# Reviewing a minibinder against a bacterial peroxiredoxin

The binder covers a mostly helical face of a bacterial peroxiredoxin. Leucine, valine, alanine and methionine side chains form a hydrophobic patch there, bordered by polar residues and by a loop with exposed backbone groups.

Target sequence: METDKKGLSIIFHSGSYDRMYHGFSIVLVALALGREVRCFFTYWALQYLVKGKSVFQLNEEGQIHRKLLEDHMKKGHIQEISEILTQAKAMGAKFYVCTNSMGLLNISRDELVNEVDKSMGLTTFLAETGHDQILFI

Starting binder: DEIKRTVEDLVRRMKELGNERGADALYKYYQFAVAREERDPDSDGAEIQLEFVLKQVEEFLDLQQ

Modelled complex:
């Protein structure tokens, strides 16, 4: 049986660690099933791509569960997102960053991790991913 | 160990279905998890995430039968 699958494109908007972590769970599973995966990092999610920056931020909903998450991280049960980025890239993920979001946050390309493949605008992203399954996180 | 046997079995099954991309990706993930455990054996995060992924792949393959 041919397992050529529809591409998966994920727009990461949220800067909340729990949403980023679960979004990457989806990425890893899709890659392991042989799907092409494109990640488009926008707005607050862009901070996870900054070189040398360790990010653990939670939105209002996530803050309710901060102690639970911190306890699991302290026990080593939760993998660092920076490591997951490297793993996903090695498995074939494509990482794009929103140029408008870079401008909003005053971040240049050389401040971003090497795993970033290119920057693009929303119009280009939508045009390139018109046949993908699209998720917004 | 049992994780290695599971990975090898799933990789074999994926290749039998013609899914070389998925098999290669899964094996690379396994290799990263092994290397991570060697660097920090007190941290379970990479292994836990790998086991989650392995379960998802296995469930997918079972549905193909």
């Amino acid at each position: 049986m041919e397992t050529d699958k529809k591409g998966l494109s994920i727009i990461f908007h949220s800067g909340s660690y729990d949403r980023m972590y679960h979004g990457f769970s989806i990425v890893l599973v899709a890659l392991a099933l042989g799907r092409e995966v494109r990640c488009f990092f926008t707005y607050w999610a862009l901070q996870y791509l900054v070189k040398g920056k360790s990010v653990f931020q939670l939105n209002e909903e996530g803050q309710i569960h901060r102690k639970l998450l911190e306890d699991h991280m302290k026990k080593g049960h939760i993998q660092e997102i920076s490591e997951i980025l490297t793993q996903a890239k090695a498995m074939g993920a494509k990482f794009y960053v929103c140029t408008n979001s870079m401008g909003l946050l005053n971040i240049s390309r050389d401040e971003l991790v090497n795993e970033v493949d290119k920057s693009m605008g929303l119009t280009t992203f939508l045009a390139e991913t018109g046949h993908d399954q699209i998720l917004f996180i | 160990d049992e994780i290695k046997r599971t990975v090898e079995d799933l990789v074999r099954r994926m290749k039998e279905l013609g899914n070389e991309r998925g098999a290669d990706a899964l094996y690379k993930y396994y290799q990263f998890a092994v290397a991570r455990e060697e660097r920090d054996p007190d941290s379970d995060g990479a292994e836990i995430q790998l086991e989650f992924v392995l379960k998802q792949v296995e469930e997918f393959l079972d549905l193909q039968q």

The binder has 65 residues in three helices. Its second and third helices lie across the target's L28, V29, A32, L33 and M91, and the junction between them meets the target's G76–Q79 loop.

All structures and effects on binding described here are computed, and none is measured. Each candidate is made from, and compared with, the current lead, which is initially the starting design.

## V57->A

V57->A, in the third helix, is expected to hurt. Valine rests against the target's A32 and L33, whereas alanine only grazes L33. Contacts shift elsewhere too, but the simplest inference is that the smaller side chain leaves this hydrophobic spot underfilled. V57 stays.

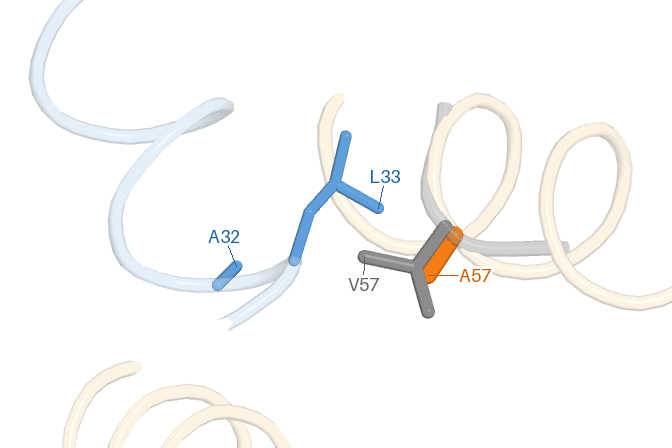
V57->A beside the target's A32 and L33, with the old side chain gray, the new one orange and target residues blue. Here and below, any dashes link polar atoms that lie close in one sampled model; the text goes by what most predictions agree on, which may be fewer bonds.

## G22->R

G22->R, early in the second helix, brings a large predicted loss. The glycine lies close to the target's L31–G34, and with arginine the complex cannot be modelled reliably. Having no side chain probably lets the binder approach the end of this target helix closely. The glycine is retained.

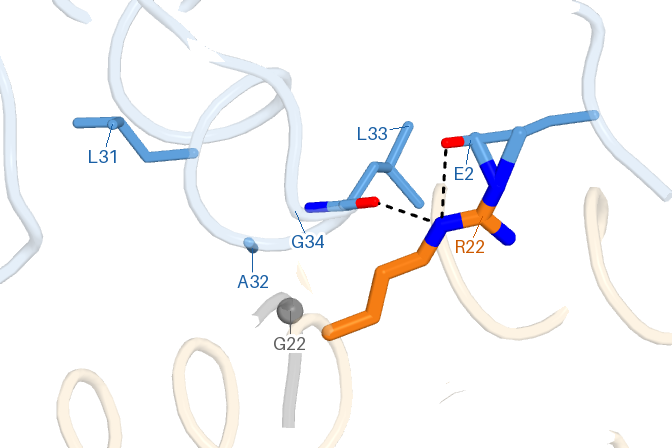
G22->R near the target's E2 and L31–G34.

## I48->V

With I48->V, in the third helix, predicted affinity is essentially unchanged. Both side chains lie against the target's H77, so isoleucine's extra carbon seems dispensable. Binder S43 and D44 lose their hydrogen bonds to the target's G76 while new bonds form elsewhere. The replacement is not adopted.

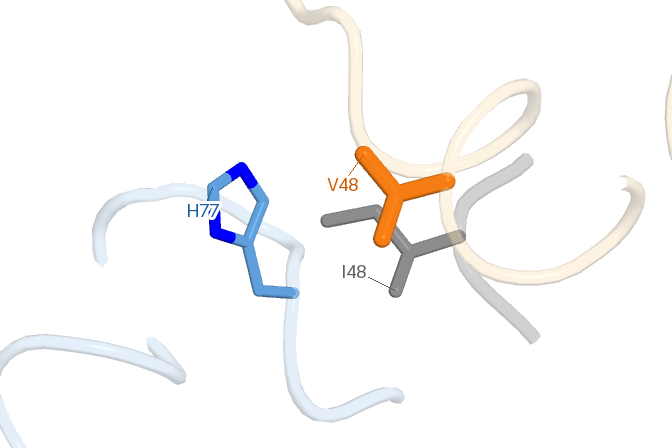
I48->V next to the target's H77.

## M14->I + K28->L + I48->L + F52->M

M14->I + K28->L + I48->L + F52->M, spanning all three helices, is expected neither to help nor to hurt. Binder I14 gives up methionine's contact with the target's L33, while binder L28 settles against the target's A90 and M91. Binder L48 still meets the target's H77, and M52 reaches the target's S25 as well as V29. These hydrophobic exchanges may offset one another or may each matter little. The current lead stands.

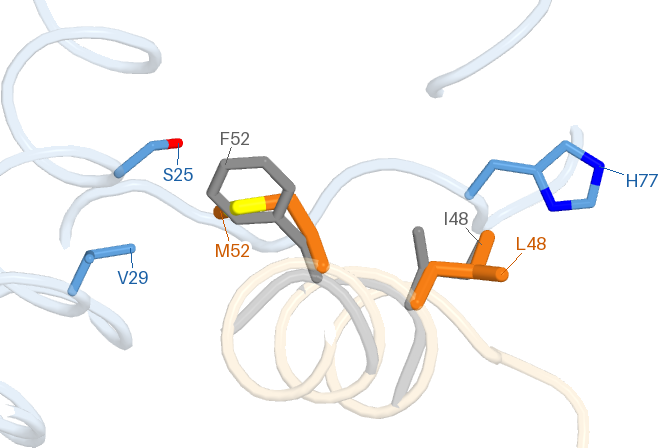
I48->L + F52->M with the target's S25, V29 and H77.

## L17->H + K28->R + Q49->S + F60->I

Predicted affinity is lower with L17->H + K28->R + Q49->S + F60->I. In the third helix, serine is too short to reproduce Q49's hydrogen bond to the target's S25 or its firm contact with the target's L28. Binder I60 keeps the contact with the target's L33, R28 bonds to the target's A90 backbone, and H17 makes no lasting contact. Shortening Q49 is a plausible cause, though it is not tested alone. All four are discarded.

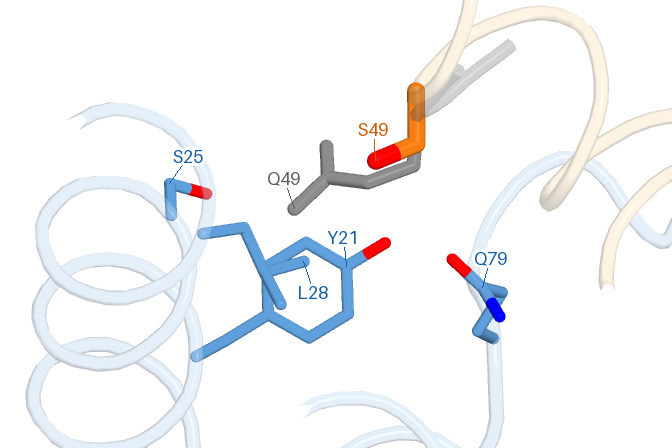
Q49->S among the target's Y21, S25, L28 and Q79.

## G45->Q

G45->Q, near the start of the third helix, is expected to reduce affinity. Glutamine touches the target's G76, I78 and Q79 and bonds to the I78 backbone. However, glycine's own backbone hydrogen bond to G76 disappears, along with the bonds from binder S43 and D44. A side chain here probably pushes the two backbones out of register, so G45 remains.

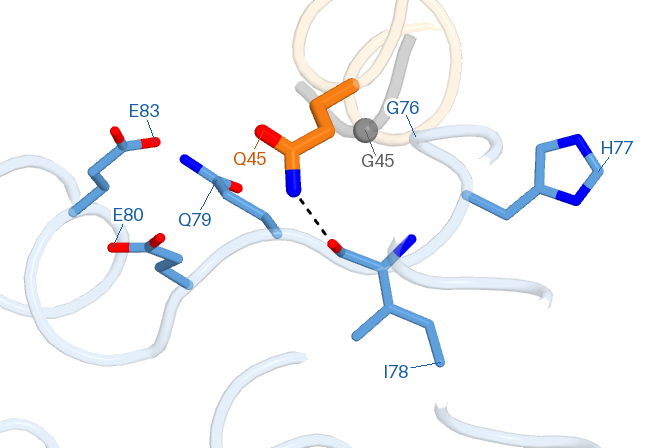
G45->Q against the target's G76–E80 and E83.

## K28->L + R36->Y + S43->A + I48->F

K28->L + R36->Y + S43->A + I48->F leaves predicted affinity about level. In the second helix, Y36 trades arginine's salt bridge with the target's E83 for contact with Q79, and L28 again covers the target's A90 and M91. Binder A43 loses serine's bond to the target's G76, and F48 no longer holds against the target's H77. The lost interactions appear either minor or replaceable. Nothing is carried forward.

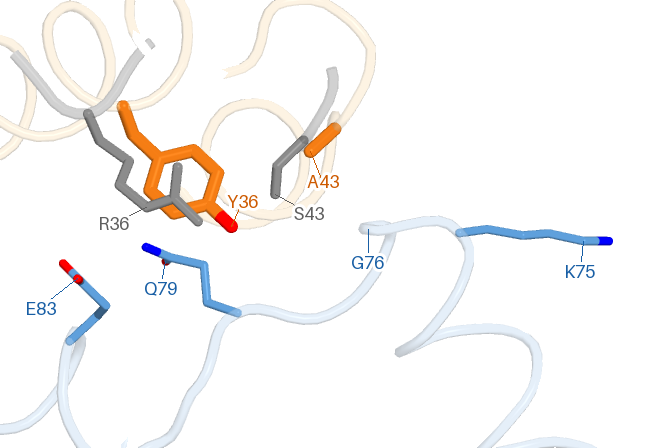
R36->Y + S43->A near the target's K75, G76, Q79 and E83.

## F60->W

F60->W, toward the end of the third helix, gives a predicted gain. Both rings lie against the target's L33, and the larger indole may cover it more fully, although binder V57 loses its own contact with that leucine. Farther away, binder D44 gains a hydrogen bond to the target's H77 and A46 meets the target's Q79. This candidate becomes the current lead.

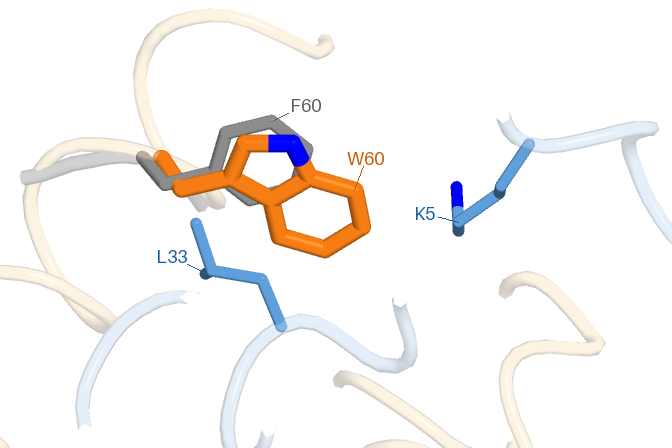
F60->W beside the target's K5 and L33.

## I48->R

I48->R makes no appreciable difference to predicted affinity. Arginine preserves the contact with the target's H77 and adds a hydrogen bond to it. Such a bond may do little more than repay the cost of shedding water and ordering a flexible side chain. The current lead keeps isoleucine.

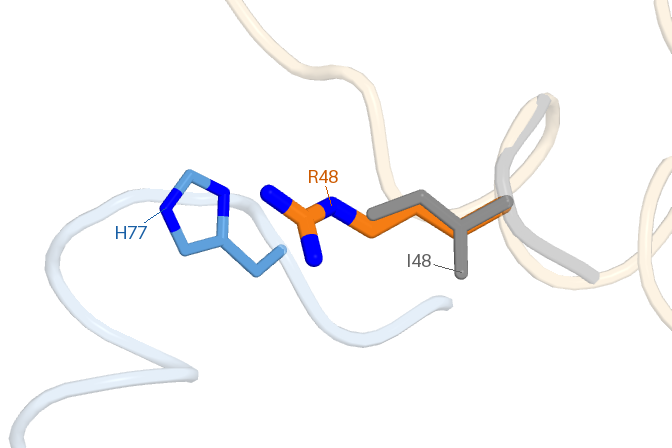
I48->R alongside the target's H77.

## L26->I

For L26->I, in the second helix, the predicted effect is neutral. Isoleucine sits more firmly against the target's A32, and binder V53 engages the target's L28 and V29. These added contacts bring no clear benefit, suggesting that either isomer fills the space adequately. L26 is kept.

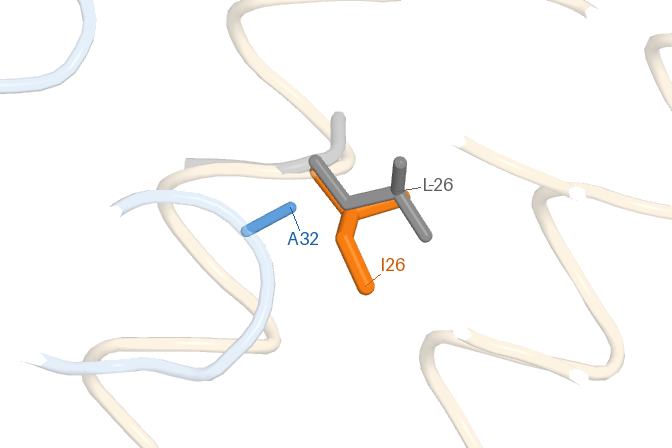
L26->I next to the target's A32.

## G45->Y

Predicted affinity is much lower with G45->Y. Tyrosine spreads over the target's G76–Q79 and hydrogen-bonds to the target's Y21 and Q79, but the backbone bonds from binder positions 44 and 45 to G76 are lost. As with glutamine, new side-chain contacts apparently cannot make up for disturbing the close backbone fit. Glycine stays.

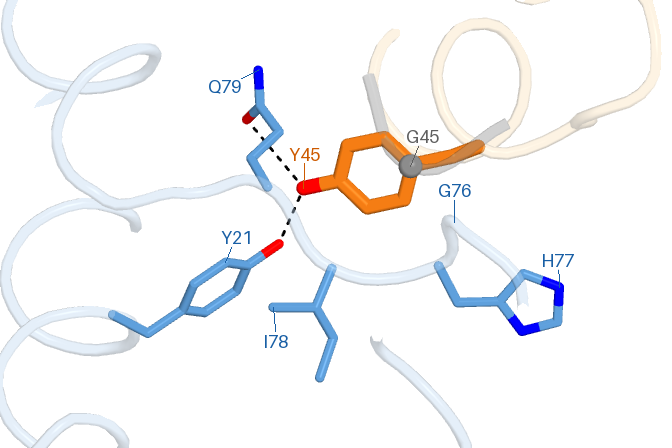
G45->Y with the target's Y21 and G76–Q79.

## G18->A + E20->M + F32->Y + D42->N

G18->A + E20->M + F32->Y + D42->N produces a predicted loss. In the second helix, Y32 keeps phenylalanine's contact with the target's Q87 but loses T86, and M20 drops a faint contact with the target's E2. The binder's loop residues A18 and N42 only brush the target's E2 and K75, respectively, as their predecessors do. These small changes do not explain the result, and the set is dropped.

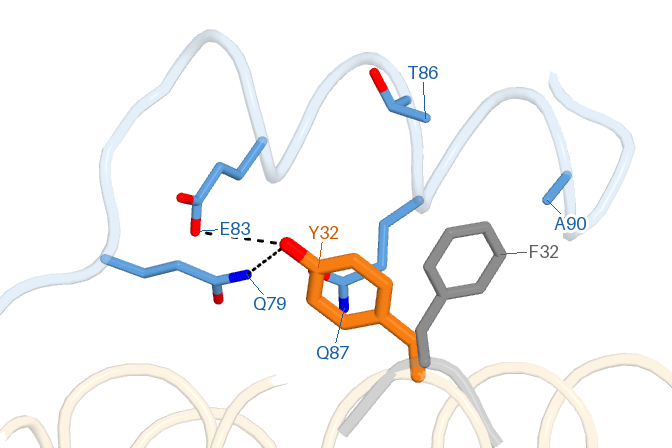
F32->Y near the target's Q79, E83, T86, Q87 and A90.

## A46->L

A46->L, early in the third helix, is expected to hurt. Either residue touches the target's Q79, but with leucine the hydrogen bonds from binder S43 to the target's G76 and from D44 to the target's H77 disappear. The added bulk may nudge this part of the binder away from the loop. Alanine is retained.

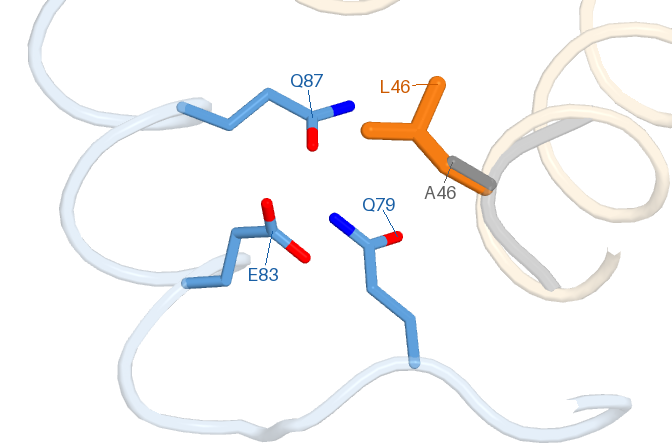
A46->L facing the target's Q79, E83 and Q87.

## G22->L + D42->W + V53->Y + W60->L

A large predicted loss follows G22->L + D42->W + V53->Y + W60->L. No dependable binding arrangement emerges, so new contacts cannot be assigned. Leucine at binder position 22 may crowd the target's L31–G34, as arginine seems to. However, the set also puts large rings at binder positions near the target's K75 and V29 and removes the favorable tryptophan, so the cause remains open. The current lead is unchanged.

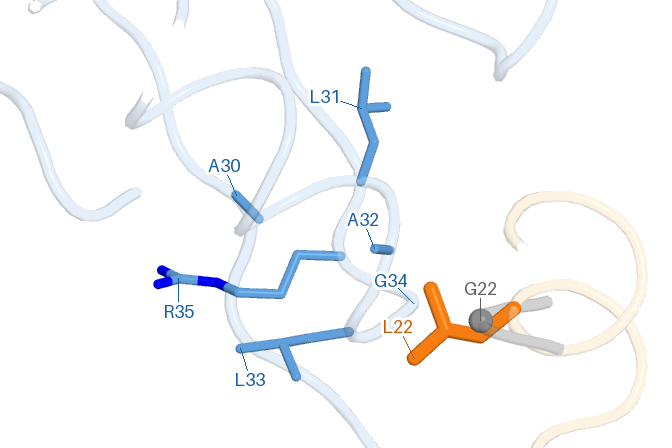
G22->L, with the variant laid onto the earlier design's pose, beside the target's A30–R35.

## N19->Y + F32->Y + D44->E + A46->S

N19->Y + F32->Y + D44->E + A46->S is expected to reduce affinity sharply. In the binder's first loop, Y19 touches the target's M1 and abandons asparagine's hydrogen bond to the target's L33 backbone. Binder E44 keeps its backbone bond to the target's G76 but loses the bond to H77, and S46 only skims the target's Q79 and Q87. Binder Y32 preserves phenylalanine's contacts. Weakening polar anchors at both ends of the interface could explain the drop, though no replacement is isolated. None is kept.

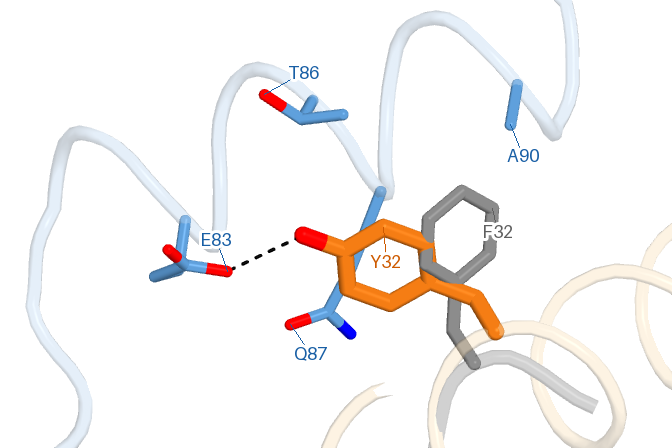
F32->Y with the target's E83, T86, Q87 and A90.

## R21->Q

R21->Q, near the start of the second helix, yields neither a predicted gain nor a loss. Arginine lies along the target's G34 and E36, while glutamine keeps the G34 contact and hydrogen-bonds to E36. A neutral polar side chain therefore seems sufficient beside this acidic residue. The current lead retains R21.

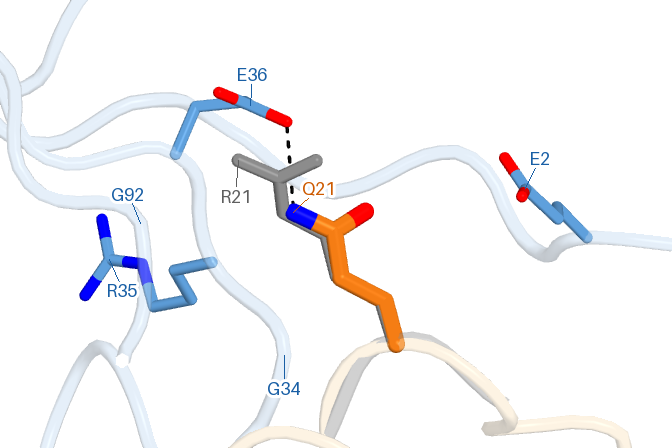
R21->Q near the target's E2, G34, R35, E36 and G92.

## Y29->F + F32->S + R36->K + E47->A

Predicted affinity is higher with Y29->F + F32->S + R36->K + E47->A. Along the second helix, F29 keeps tyrosine's contacts with the target's L28, Q87 and M91, while S32 touches the target's Q87 but no longer T86. Binder K36 loses the salt bridge to the target's E83, and position 47 has no persistent contact before or after.

Binder Q49 gains a hydrogen bond to the target's Q79, while M14 and V57 lose contacts with the target's L33 and A32, respectively. Less bulk may let the binder settle better, but the contacts offer no clear explanation. All four replacements enter the current lead.

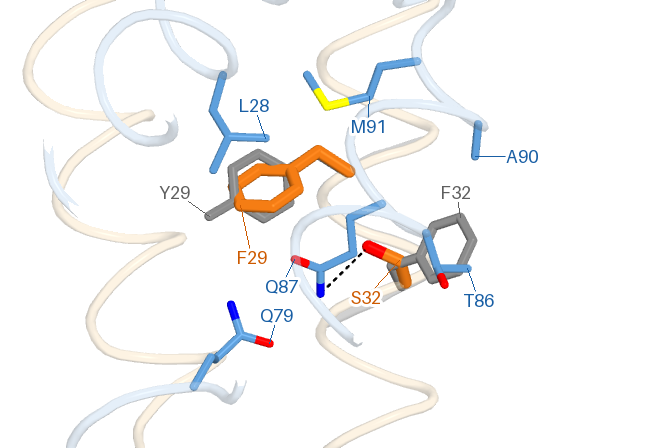
Y29->F + F32->S among the target's L28, Q79, T86, Q87, A90 and M91.

## F29->Y

Restoring tyrosine through F29->Y leaves predicted affinity much the same. Both rings contact the target's L28, Q87 and M91, and binder M14 regains its contact with the target's L33. The hydroxyl appears unimportant, so the preceding gain probably comes from one or more of F32->S, R36->K and E47->A. F29 stays.

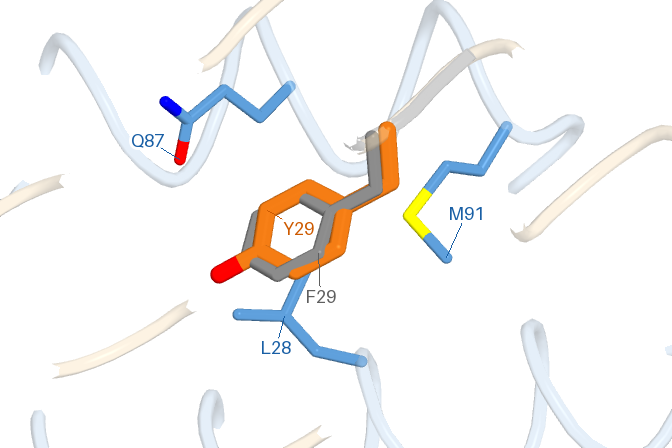
F29->Y against the target's L28, Q87 and M91.

## The final design

The best design overall carries Y29->F + F32->S + R36->K + E47->A + F60->W.

Final binder: DEIKRTVEDLVRRMKELGNERGADALYKFYQSAVAKEERDPDSDGAAIQLEFVLKQVEEWLDLQQ

Its predicted affinity is much higher than that of the start, and its interface is modelled with confidence. In this model, binder W60 also touches and hydrogen-bonds to the target's D4, and binder R39 forms a salt bridge with the target's E83.

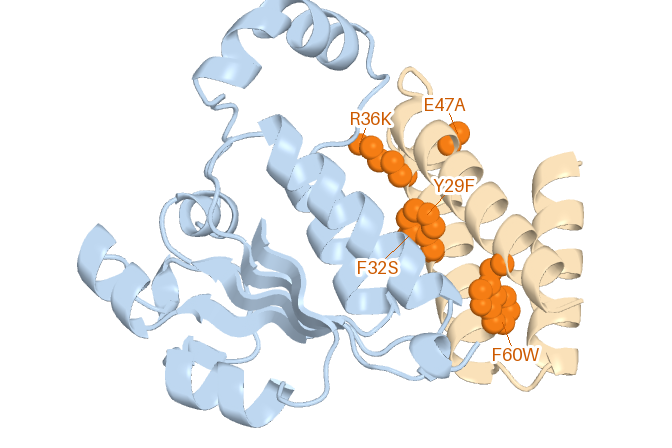
The whole final complex, with the target pale blue, the binder pale orange and the side chains that differ from the start shown as orange spheres.

## What this target wants from a binder

The predictions favor hydrophobic cover over the helical patch. That means tryptophan at binder position 60 against the target's L33, and phenylalanine or tyrosine at binder position 29 against the target's L28, Q87 and M91. Valine is preferred to alanine at binder position 57. Binder A25 and F52 add cover over the target's M91 and V29, respectively.

They also favor minimal side chains where the backbones approach: glycine at binder position 22 beside the target's L31–G34, glycine at 45 against the target's G76, and alanine over leucine at 46. Bulk at these positions is the clearest thing to avoid, even when it adds contacts.

Binder N19, D44 and Q49 supply hydrogen bonds to the target's L33 backbone, H77 and Q79, respectively. They look worth preserving, though the evidence comes only from combined replacements. Binder position 48 tolerates varied side chains, 21 accepts glutamine and 26 accepts isoleucine. Neither a ring at binder position 32 nor a salt bridge from 36 is needed for the best predicted affinity seen here.